# Nanobody swaps at the surface of a Methanoculleus endoribonuclease L-PSP

Target, endoribonuclease L-PSP from Methanoculleus (possibly a single domain): MSGQIGLDPATGTLLDTVEGEARQAMENPWAVLLEAGLDFSDAVQTRIYLPDLANFETVNAVYAAYFEEPFPVRSTVEISALPRGARVEIEMIARVR

Starting binder, a nanobody (VHH): QVQLQESGGGLVQAGGSLRLSCAASGRTISDYIMGWFRQAPGKEREFVATIGAFGGTTYYTDSVKGRFTISRDNAKNTVYLQMNSLKPDDTAVYYCAAVPIGAARGVRVTSFYYWGQGTQVTVSS

Predicted starting complex, target first:
């Protein structure tokens, strides 16, 4: 699956807070997984891209709420910028059942 | 515990519209994924639509895409299902459902923890 940033699908704009961006970045791939007959339990790898690592704990708390053990393999990557000034991007790879 | 109460059902002619409401109490729905299911007589309860806890991400079963719209108003603690271009096959009891965001796992009946009592929708030809 391609990476997702925290755009509100109804308005096409970023959410107001880092927490909001992270929640939307998690929920956007959720709809794609559902379309494929999958859910978050099928995720095997995730990547979290952050322009500012000061946001790591906030983003991690949001991210972790969507999974239970066994967790997917996760990496967090500091980058210089994301599209549209986004503060988080989340990319998932899911196995087909 | 969140408690859910559906309203807005009724009798409508084919091609008509209805708007269902699901009022929540006990807890705010801002941390819940919400959904609508329906059950026709003699059939299993089936998924209709779901909406994410945040930002308005939605997903629909194929038979209602383009005709039904799920929405939420967290300030009113209410979820809606706008049903347009209704068909006799849409006749069912419609149930509102909720699951905490961290427990969400797909769109099956077993994916949702809290349920309303249902509201009857009858579409006549």
């Amino acid at each position: 699956m391609s990476g997702q940033i925290g755009l509100d699908p109804a308005t096409g704009t970023l959410l107001d807070t880092v927490e909001g961006e992270a929640r939307q970045a998690m929920e956007n791939p959720w709809a794609v997984l559902l379309e494929a007959g999958l859910d978050f339990s099928d995720a095997v790898q995730t990547r979290i891209y952050l322009p500012d690592l000061a946001n790591f704990e906030t983003v991690n708390a949001v991210y972790a709420a969507y999974f239970e053990e066994p967790f997917p393999v996760r990496s967090t990557v500091e980058i210089s910028a994301l599209p549209r000034g986004a503060r988080v991007e989340i990319e998932m790879i899911a196995r087909v059942r | 515990q969140v408690q859910l109460q559906e309203s807005g059902g009724g009798l409508v002619q084919a091609g008509g519209s209805l708007r269902l409401s699901c009022a929540a109490s006990g807890r705010t729905i801002s941390d819940y994924i919400m959904g609508w299911f329906r059950q026709a007589p003699g059939k299993e309860r089936e998924f209709v639509a779901t909406i994410g806890a945040f930002g308005g991400t939605t997903y629909y079963t194929d038979s209602v895409k383009g005709r039904f719209t799920i929405s939420r108003d967290n300030a009113k603690n209410t979820v809606y299902l706008q049903m347009n271009s209704l068909k006799p096959d849409d006749t069912a009891v419609y149930y509102c459902a909720a699951v905490p965001i961290g427990a969400a796992r797909g769109v099956r009946v077993t994916s949702f923890y809290y349920w309303g009592q249902g509201t009857q929708v009858t579409v006549s030809s």

The target site comprised the helical residues Arg23, Gln24, Glu27, Asn28, Trp30, Ala31, Leu34, Glu35, Phe40, Ser41, Ala65 and Tyr66, and the loop residues Asp8, Pro9, Leu15, Asp39, Phe67 and Glu68. All structures and binding outcomes were predicted by computation, and none was measured. Numbering runs sequentially along each chain rather than by an antibody scheme. Every swap was made in the binder, on the best design so far.

## The CDR2 loop and its surroundings

The first mutant was p.Phe54Ile/p.Thr58Leu/p.Val107Tyr, spanning CDR2 and CDR3. The starting binder could not be placed reliably on the target, so the old residues had no assignable contacts. With these swaps in place, the target was predicted to be engaged worse than by the starting design. The mutant's placement was also uncertain, leaving the decline unexplained.

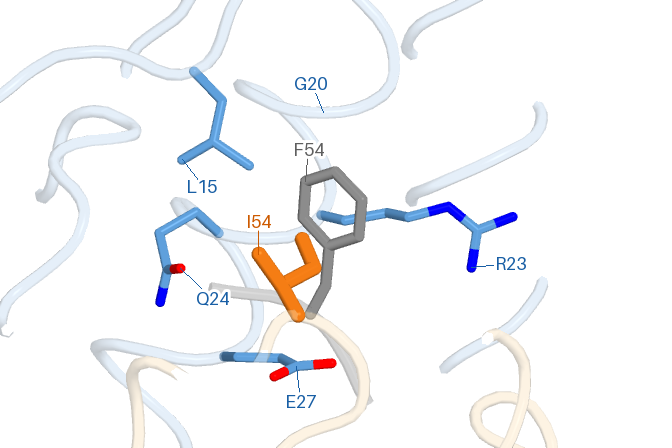
The p.Phe54Ile swap near target Arg23, Gln24 and Glu27, with the old side chain gray, the new one orange and target residues blue. Each close-up shows one of several predicted models, with close polar atoms joined by dashes; the text goes by what most predictions agree on, which may be fewer bonds.

The mutant p.Ile51Leu/p.Thr58Ser altered CDR2 residues whose partners were likewise unknown. In terms of predicted binding, it was neither a gain nor a loss. Both swaps were conservative, no dependable pose emerged, and the starting design was retained.

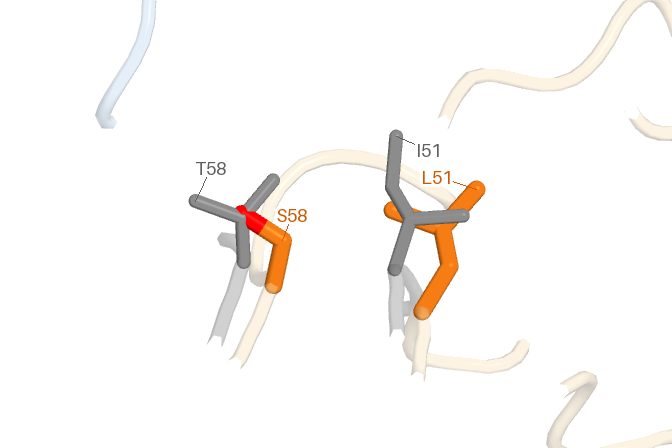
The p.Ile51Leu/p.Thr58Ser swaps, with no target residue near enough to be drawn.

Next, p.Phe54Gln replaced an aromatic CDR2 residue, still without known contacts, with a neutral amide. Introduced into the binder, it improved the computed affinity and was carried forward. A defined pose appeared, in which binder Gln54 lay against target Arg23 and Gln24 and hydrogen-bonded through its backbone to target Glu27. This polar patch probably suited glutamine better than a phenyl ring.

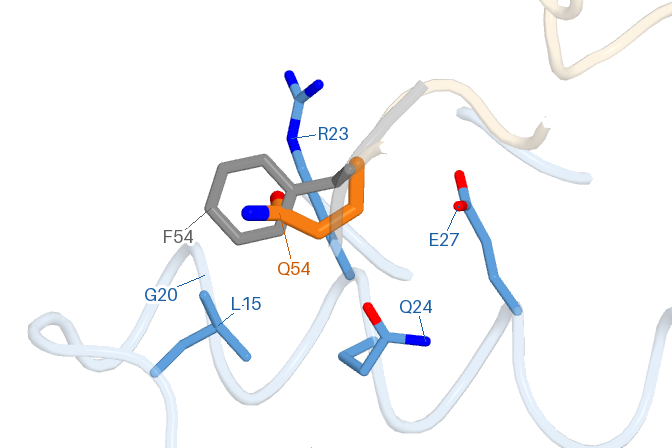
The p.Phe54Gln swap beside target Arg23, Gln24 and Glu27.

## CDR1 and CDR3

In p.Ile33Met/p.Gly102Arg/p.Arg108Leu, the original Ile33 of CDR1 had rested on target Trp30. In CDR3, Gly102 had formed a backbone-to-backbone hydrogen bond with target Ala65, and Arg108 had no persistent partner. The modelled mutant engaged the target worse than the best design so far, and its pose became uncertain. Arginine may have crowded the close backbone approach at position 102, but no swap was tested alone.

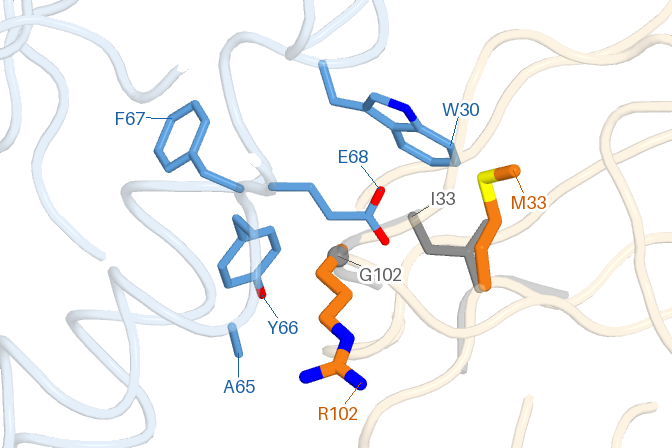
The p.Gly102Arg and p.Ile33Met swaps with target Trp30, Ala65, Tyr66, Phe67 and Glu68.

The swap p.Ala104Ser added a hydroxyl to a CDR3 residue that had only grazed target Asp39. For predicted binding, this was an improvement over the best design so far, and it was kept. Binder Ser104 hydrogen-bonded to Asp39, and binder Arg105 traded its packing against that aspartate for a backbone hydrogen bond. Binder Gln54 also gained a hydrogen bond to target Arg23. A small donor next to the carboxylate plausibly helped to anchor the loop.

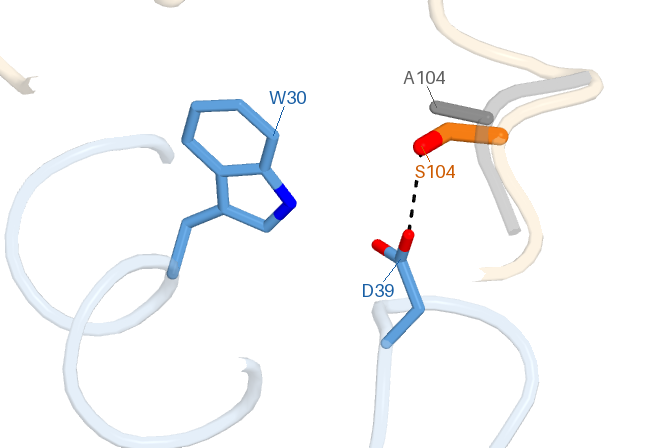
The p.Ala104Ser swap with target Asp39 and Trp30.

## The helix from target Arg23 to Glu35

The mutant p.Thr57Val exchanged a CDR2 hydroxyl for a methyl group. Thr57 had hydrogen-bonded to target Gln24, Asn28 and the backbone of Glu27, while nestling against Glu27, Trp30 and Ala31. The swap compromised the predicted affinity and was dropped. Valine preserved the packing but none of the hydrogen bonds, a loss that apparently went uncompensated in this background.

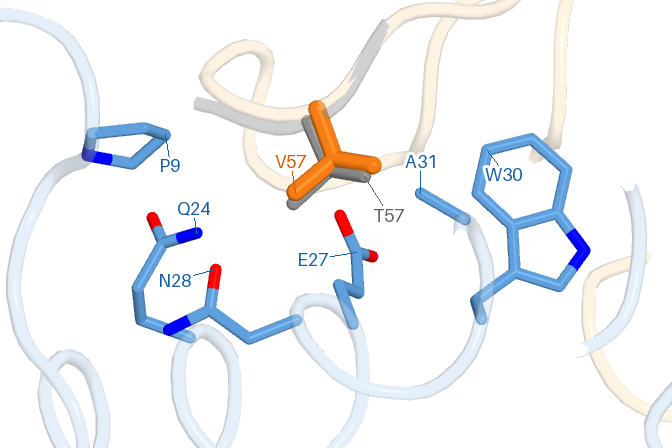
The p.Thr57Val swap among target Gln24, Glu27, Asn28, Trp30 and Ala31.

In p.Thr57Val/p.Ile101Val, the same swap was combined with shortening of CDR3 Ile101, which had leaned on target Ala65 and Tyr66. With both in place, predicted engagement was far worse than for the best design so far. No reliable pose remained. Since p.Thr57Val alone had cost less, reduced hydrophobic contact at position 101 probably added to the damage.

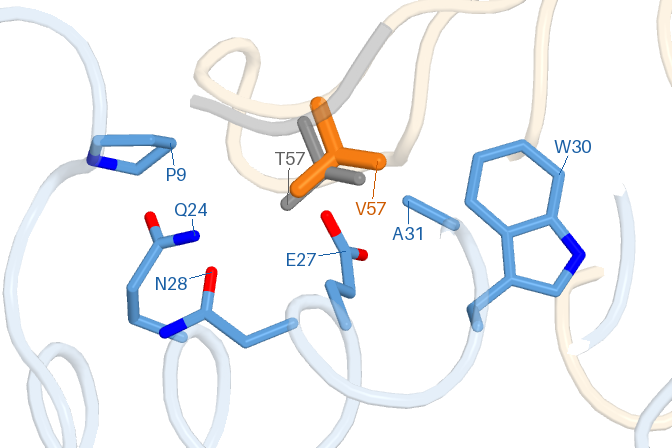
The p.Thr57Val swap of this mutant, with target Gln24, Glu27, Asn28, Trp30 and Ala31.

The swap p.Tyr59Ala removed a CDR2 ring that had lain across target Leu34 and Glu35. In terms of computed binding, it was a large step backward. The binder could no longer be positioned with confidence, suggesting that the ring provided support which a methyl group could not.

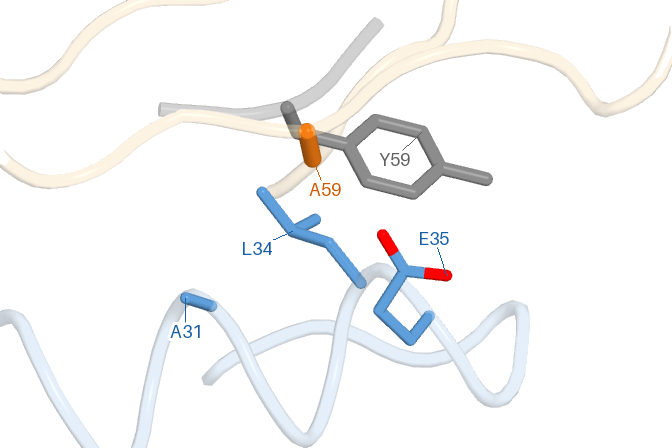
The p.Tyr59Ala swap near target Ala31, Leu34 and Glu35.

The mutant p.Ala53Met/p.Gly56Trp/p.Ile101Trp enlarged each residue concerned. The Ala53 backbone had hydrogen-bonded to target Glu27, Gly56 had brushed target Asp8, Pro9 and Gln24, and Ile101 had contacted target Ala65 and Tyr66. Together, the swaps severely compromised the predicted affinity. The pose was no longer defined, perhaps because of excess bulk, although the individual effects could not be separated.

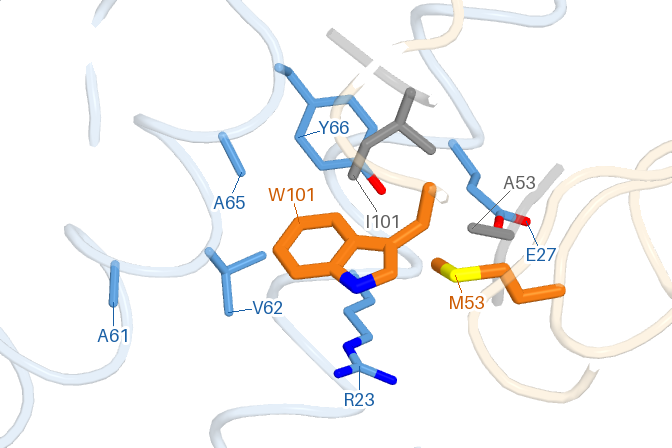
The p.Ile101Trp and p.Ala53Met swaps with target Arg23, Glu27, Ala61, Val62, Ala65 and Tyr66.

In p.Gln54Phe/p.Thr57Val, position 54 reverted to its starting residue. Gln54 had bonded to target Arg23 and Glu27 and touched Gln24, while Thr57 had bonded to target Gln24, Glu27 and Asn28. The target was predicted to be engaged far worse than by the best design so far. The mutant had no trustworthy placement, consistent with the removal of side-chain hydrogen bonding at both positions.

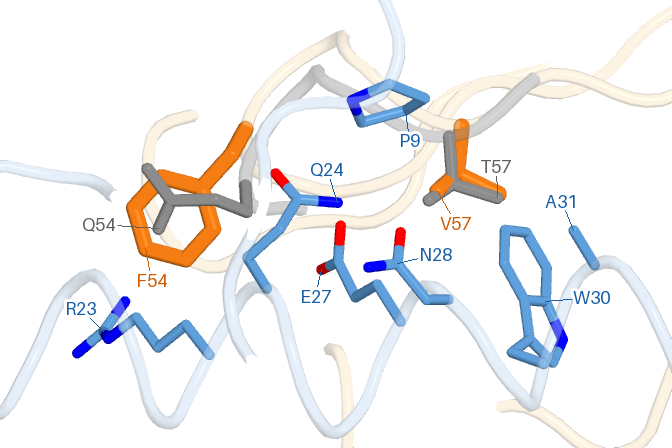
The p.Gln54Phe/p.Thr57Val swaps alongside target Arg23, Gln24, Glu27, Asn28 and Trp30.

## From the target's Asp8 loop to Trp30

The mutant p.Gly52Ile/p.Gly56Arg/p.Thr57Val lay wholly within CDR2. Gly52 had only skimmed target Glu27 and Trp30, Gly56 had done the same at target Asp8, Pro9 and Gln24, and Thr57 still held its hydrogen bonds. In predicted binding, the combination was an improvement and became the best design so far.

Binder Ile52 fitted against target Glu27, Trp30 and Phe40. Binder Arg56 lay along target Asp8, Pro9 and Gln24, forming a salt bridge with Asp8 and a hydrogen bond with Gln24. Val57 retained contact with target Trp30 and Ala31, and Gln54 gained packing against target Glu27. Elsewhere, binder Ser30 and Asp31 lost their hydrogen bond and salt bridge, respectively, to target Arg23, and binder Ala53 lost its bond to Glu27. The new side chains at 52 and 56 probably outweighed these losses and that of the threonine hydroxyl, though neither was introduced alone.

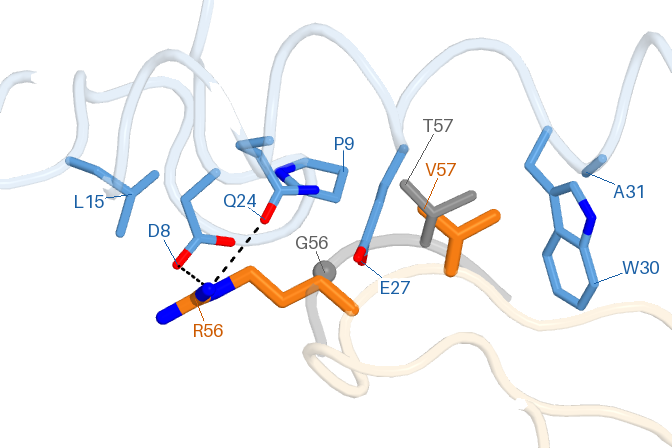
The p.Gly56Arg and p.Thr57Val swaps with target Asp8, Pro9, Gln24, Glu27, Trp30 and Ala31.

The swap p.Arg56Phe replaced the residue that had bonded to target Asp8 and Gln24 and rested on Pro9. Introduced into the binder, it sharply compromised the computed affinity. Phenylalanine touched the same residues but made neither the salt bridge nor the hydrogen bond. Charge and hydrogen bonding therefore seemed to matter more here than filling space.

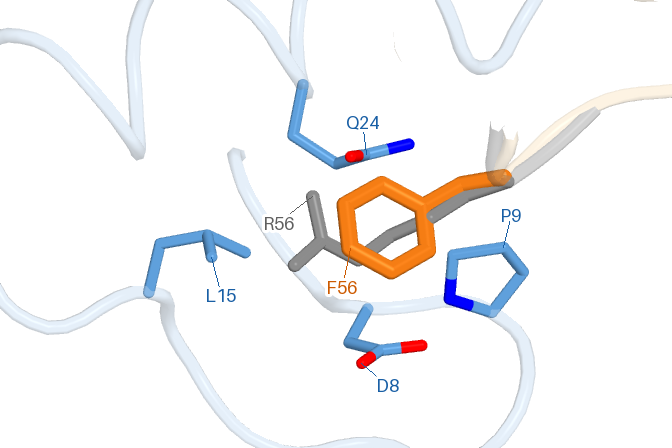
The p.Arg56Phe swap beside target Asp8, Pro9, Leu15 and Gln24.

In p.Ile33Val/p.Thr58Ala, both side chains became smaller. Ile33 had sat against target Trp30, and Thr58 had made only marginal contact with target Ala31. With these swaps in place, the target was predicted to be engaged better than by the best design so far, and both were retained. The new residues kept the same partners, so the contacts did not explain the gain.

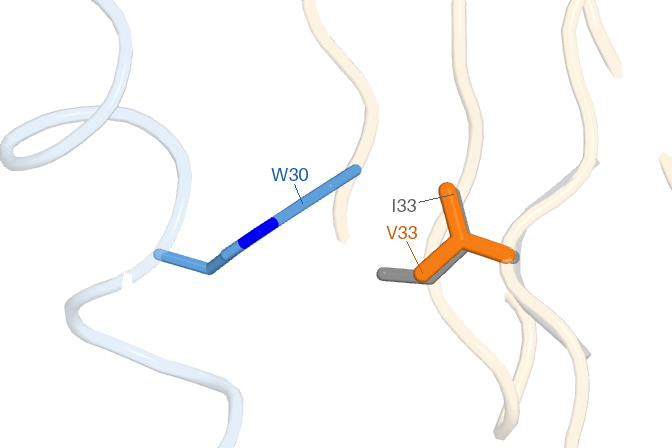
The p.Ile33Val swap next to target Trp30.

The swap p.Val33Asp put a carboxylate in place of the CDR1 valine touching target Trp30. For modelled binding, it was a major step backward. The pose became unreliable, probably because burying a negative charge against the indole ring was costly.

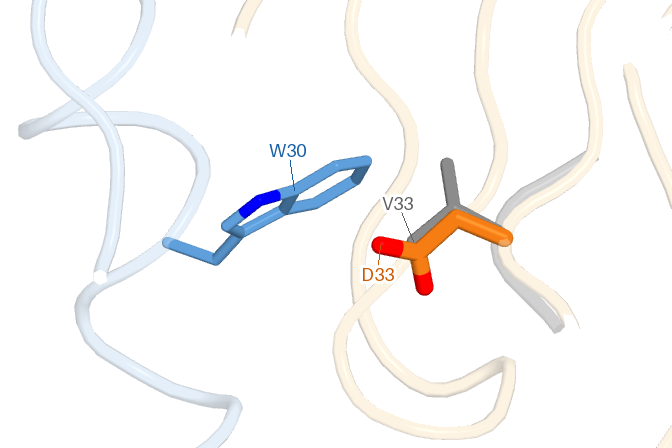
The p.Val33Asp swap with target Trp30, shown with the mutant overlaid on the preceding design's pose.

## Target Arg23 and Leu34

The swap p.Gln54Glu charged a residue that had lain against target Arg23 and Glu27, with a backbone hydrogen bond to the latter. It compromised the predicted affinity. Binder Glu54 kept those contacts and formed a salt bridge with Arg23, but it also sat close to the like-charged Glu27, and binder Arg56 lost its packing against target Asp8. Repulsion may have outweighed the new ion pair.

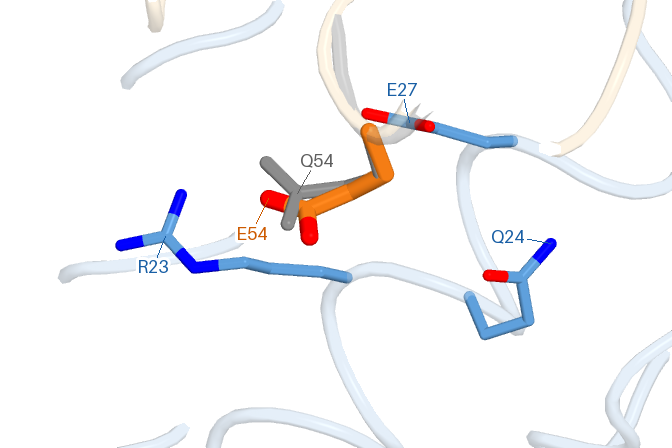
The p.Gln54Glu swap with target Arg23, Gln24 and Glu27.

In p.Tyr59Ser/p.Val107Tyr, both original residues had touched target Leu34, and Tyr59 had also contacted and hydrogen-bonded to target Glu35. With these swaps, predicted engagement was far worse than for the best design so far. No dependable pose was found. Loss of the ring at 59 could account for this, as with alanine, leaving the effect of Tyr107 unresolved.

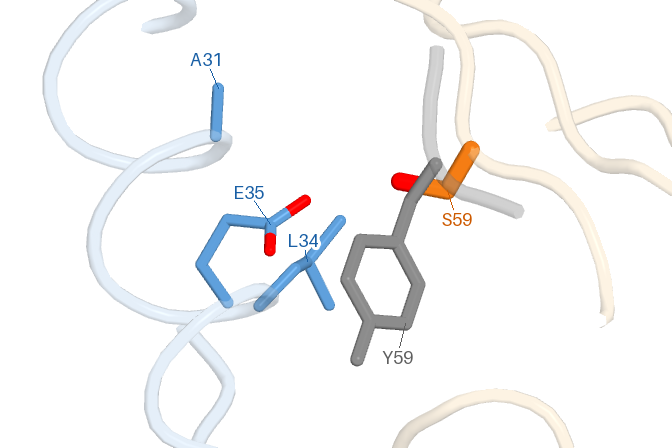
The p.Tyr59Ser swap near target Ala31, Leu34 and Glu35.

## The complete interface

The best design overall carried p.Ile33Val/p.Gly52Ile/p.Phe54Gln/p.Gly56Arg/p.Thr57Val/p.Thr58Ala/p.Ala104Ser. It was predicted to bind far better than the start, through a confidently modelled interface.

Final binder: QVQLQESGGGLVQAGGSLRLSCAASGRTISDYVMGWFRQAPGKEREFVATIIAQGRVAYYTDSVKGRFTISRDNAKNTVYLQMNSLKPDDTAVYYCAAVPIGASRGVRVTSFYYWGQGTQVTVSS

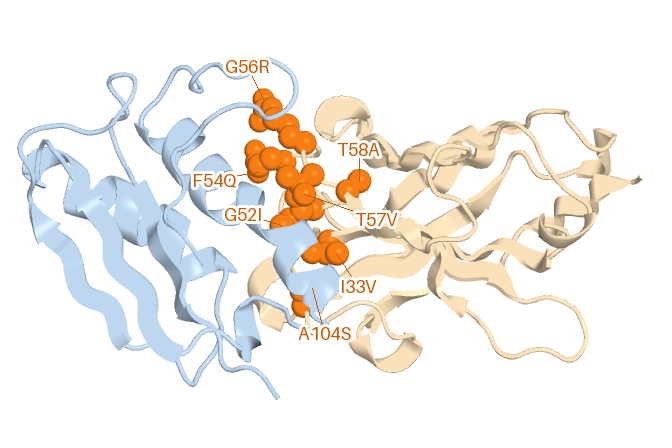
The final complex, with the target pale blue, the binder pale orange and side chains that differ from the start as orange spheres.

The predictions favored a compact, largely nonpolar cluster around target Trp30, formed by binder Val33, Thr50, Ile52 and Val57. Binder Ile52 and Ile101 contacted target Phe40, with Ile101 also reaching Tyr66. Target Leu34 was covered by binder Val107 and the ring of Tyr59, which also hydrogen-bonded to target Glu35.

Around this core, the models favored matched polar groups: neutral glutamine at binder position 54 by target Arg23 and Glu27, arginine at 56 for target Asp8 and Gln24, and serine at 104 for target Asp39. The backbones of binder Arg105 and Gly106 also bonded to Asp39, and Arg105 paired with target Glu68.

The predictions disfavored acidic residues at binder positions 33 and 54, phenylalanine at 54 or 56, and small residues at 59. Both replacements of Ile101 fared poorly, though only in combinations. Giving up the hydroxyl at 57 was acceptable only alongside the new side chains at 52 and 56.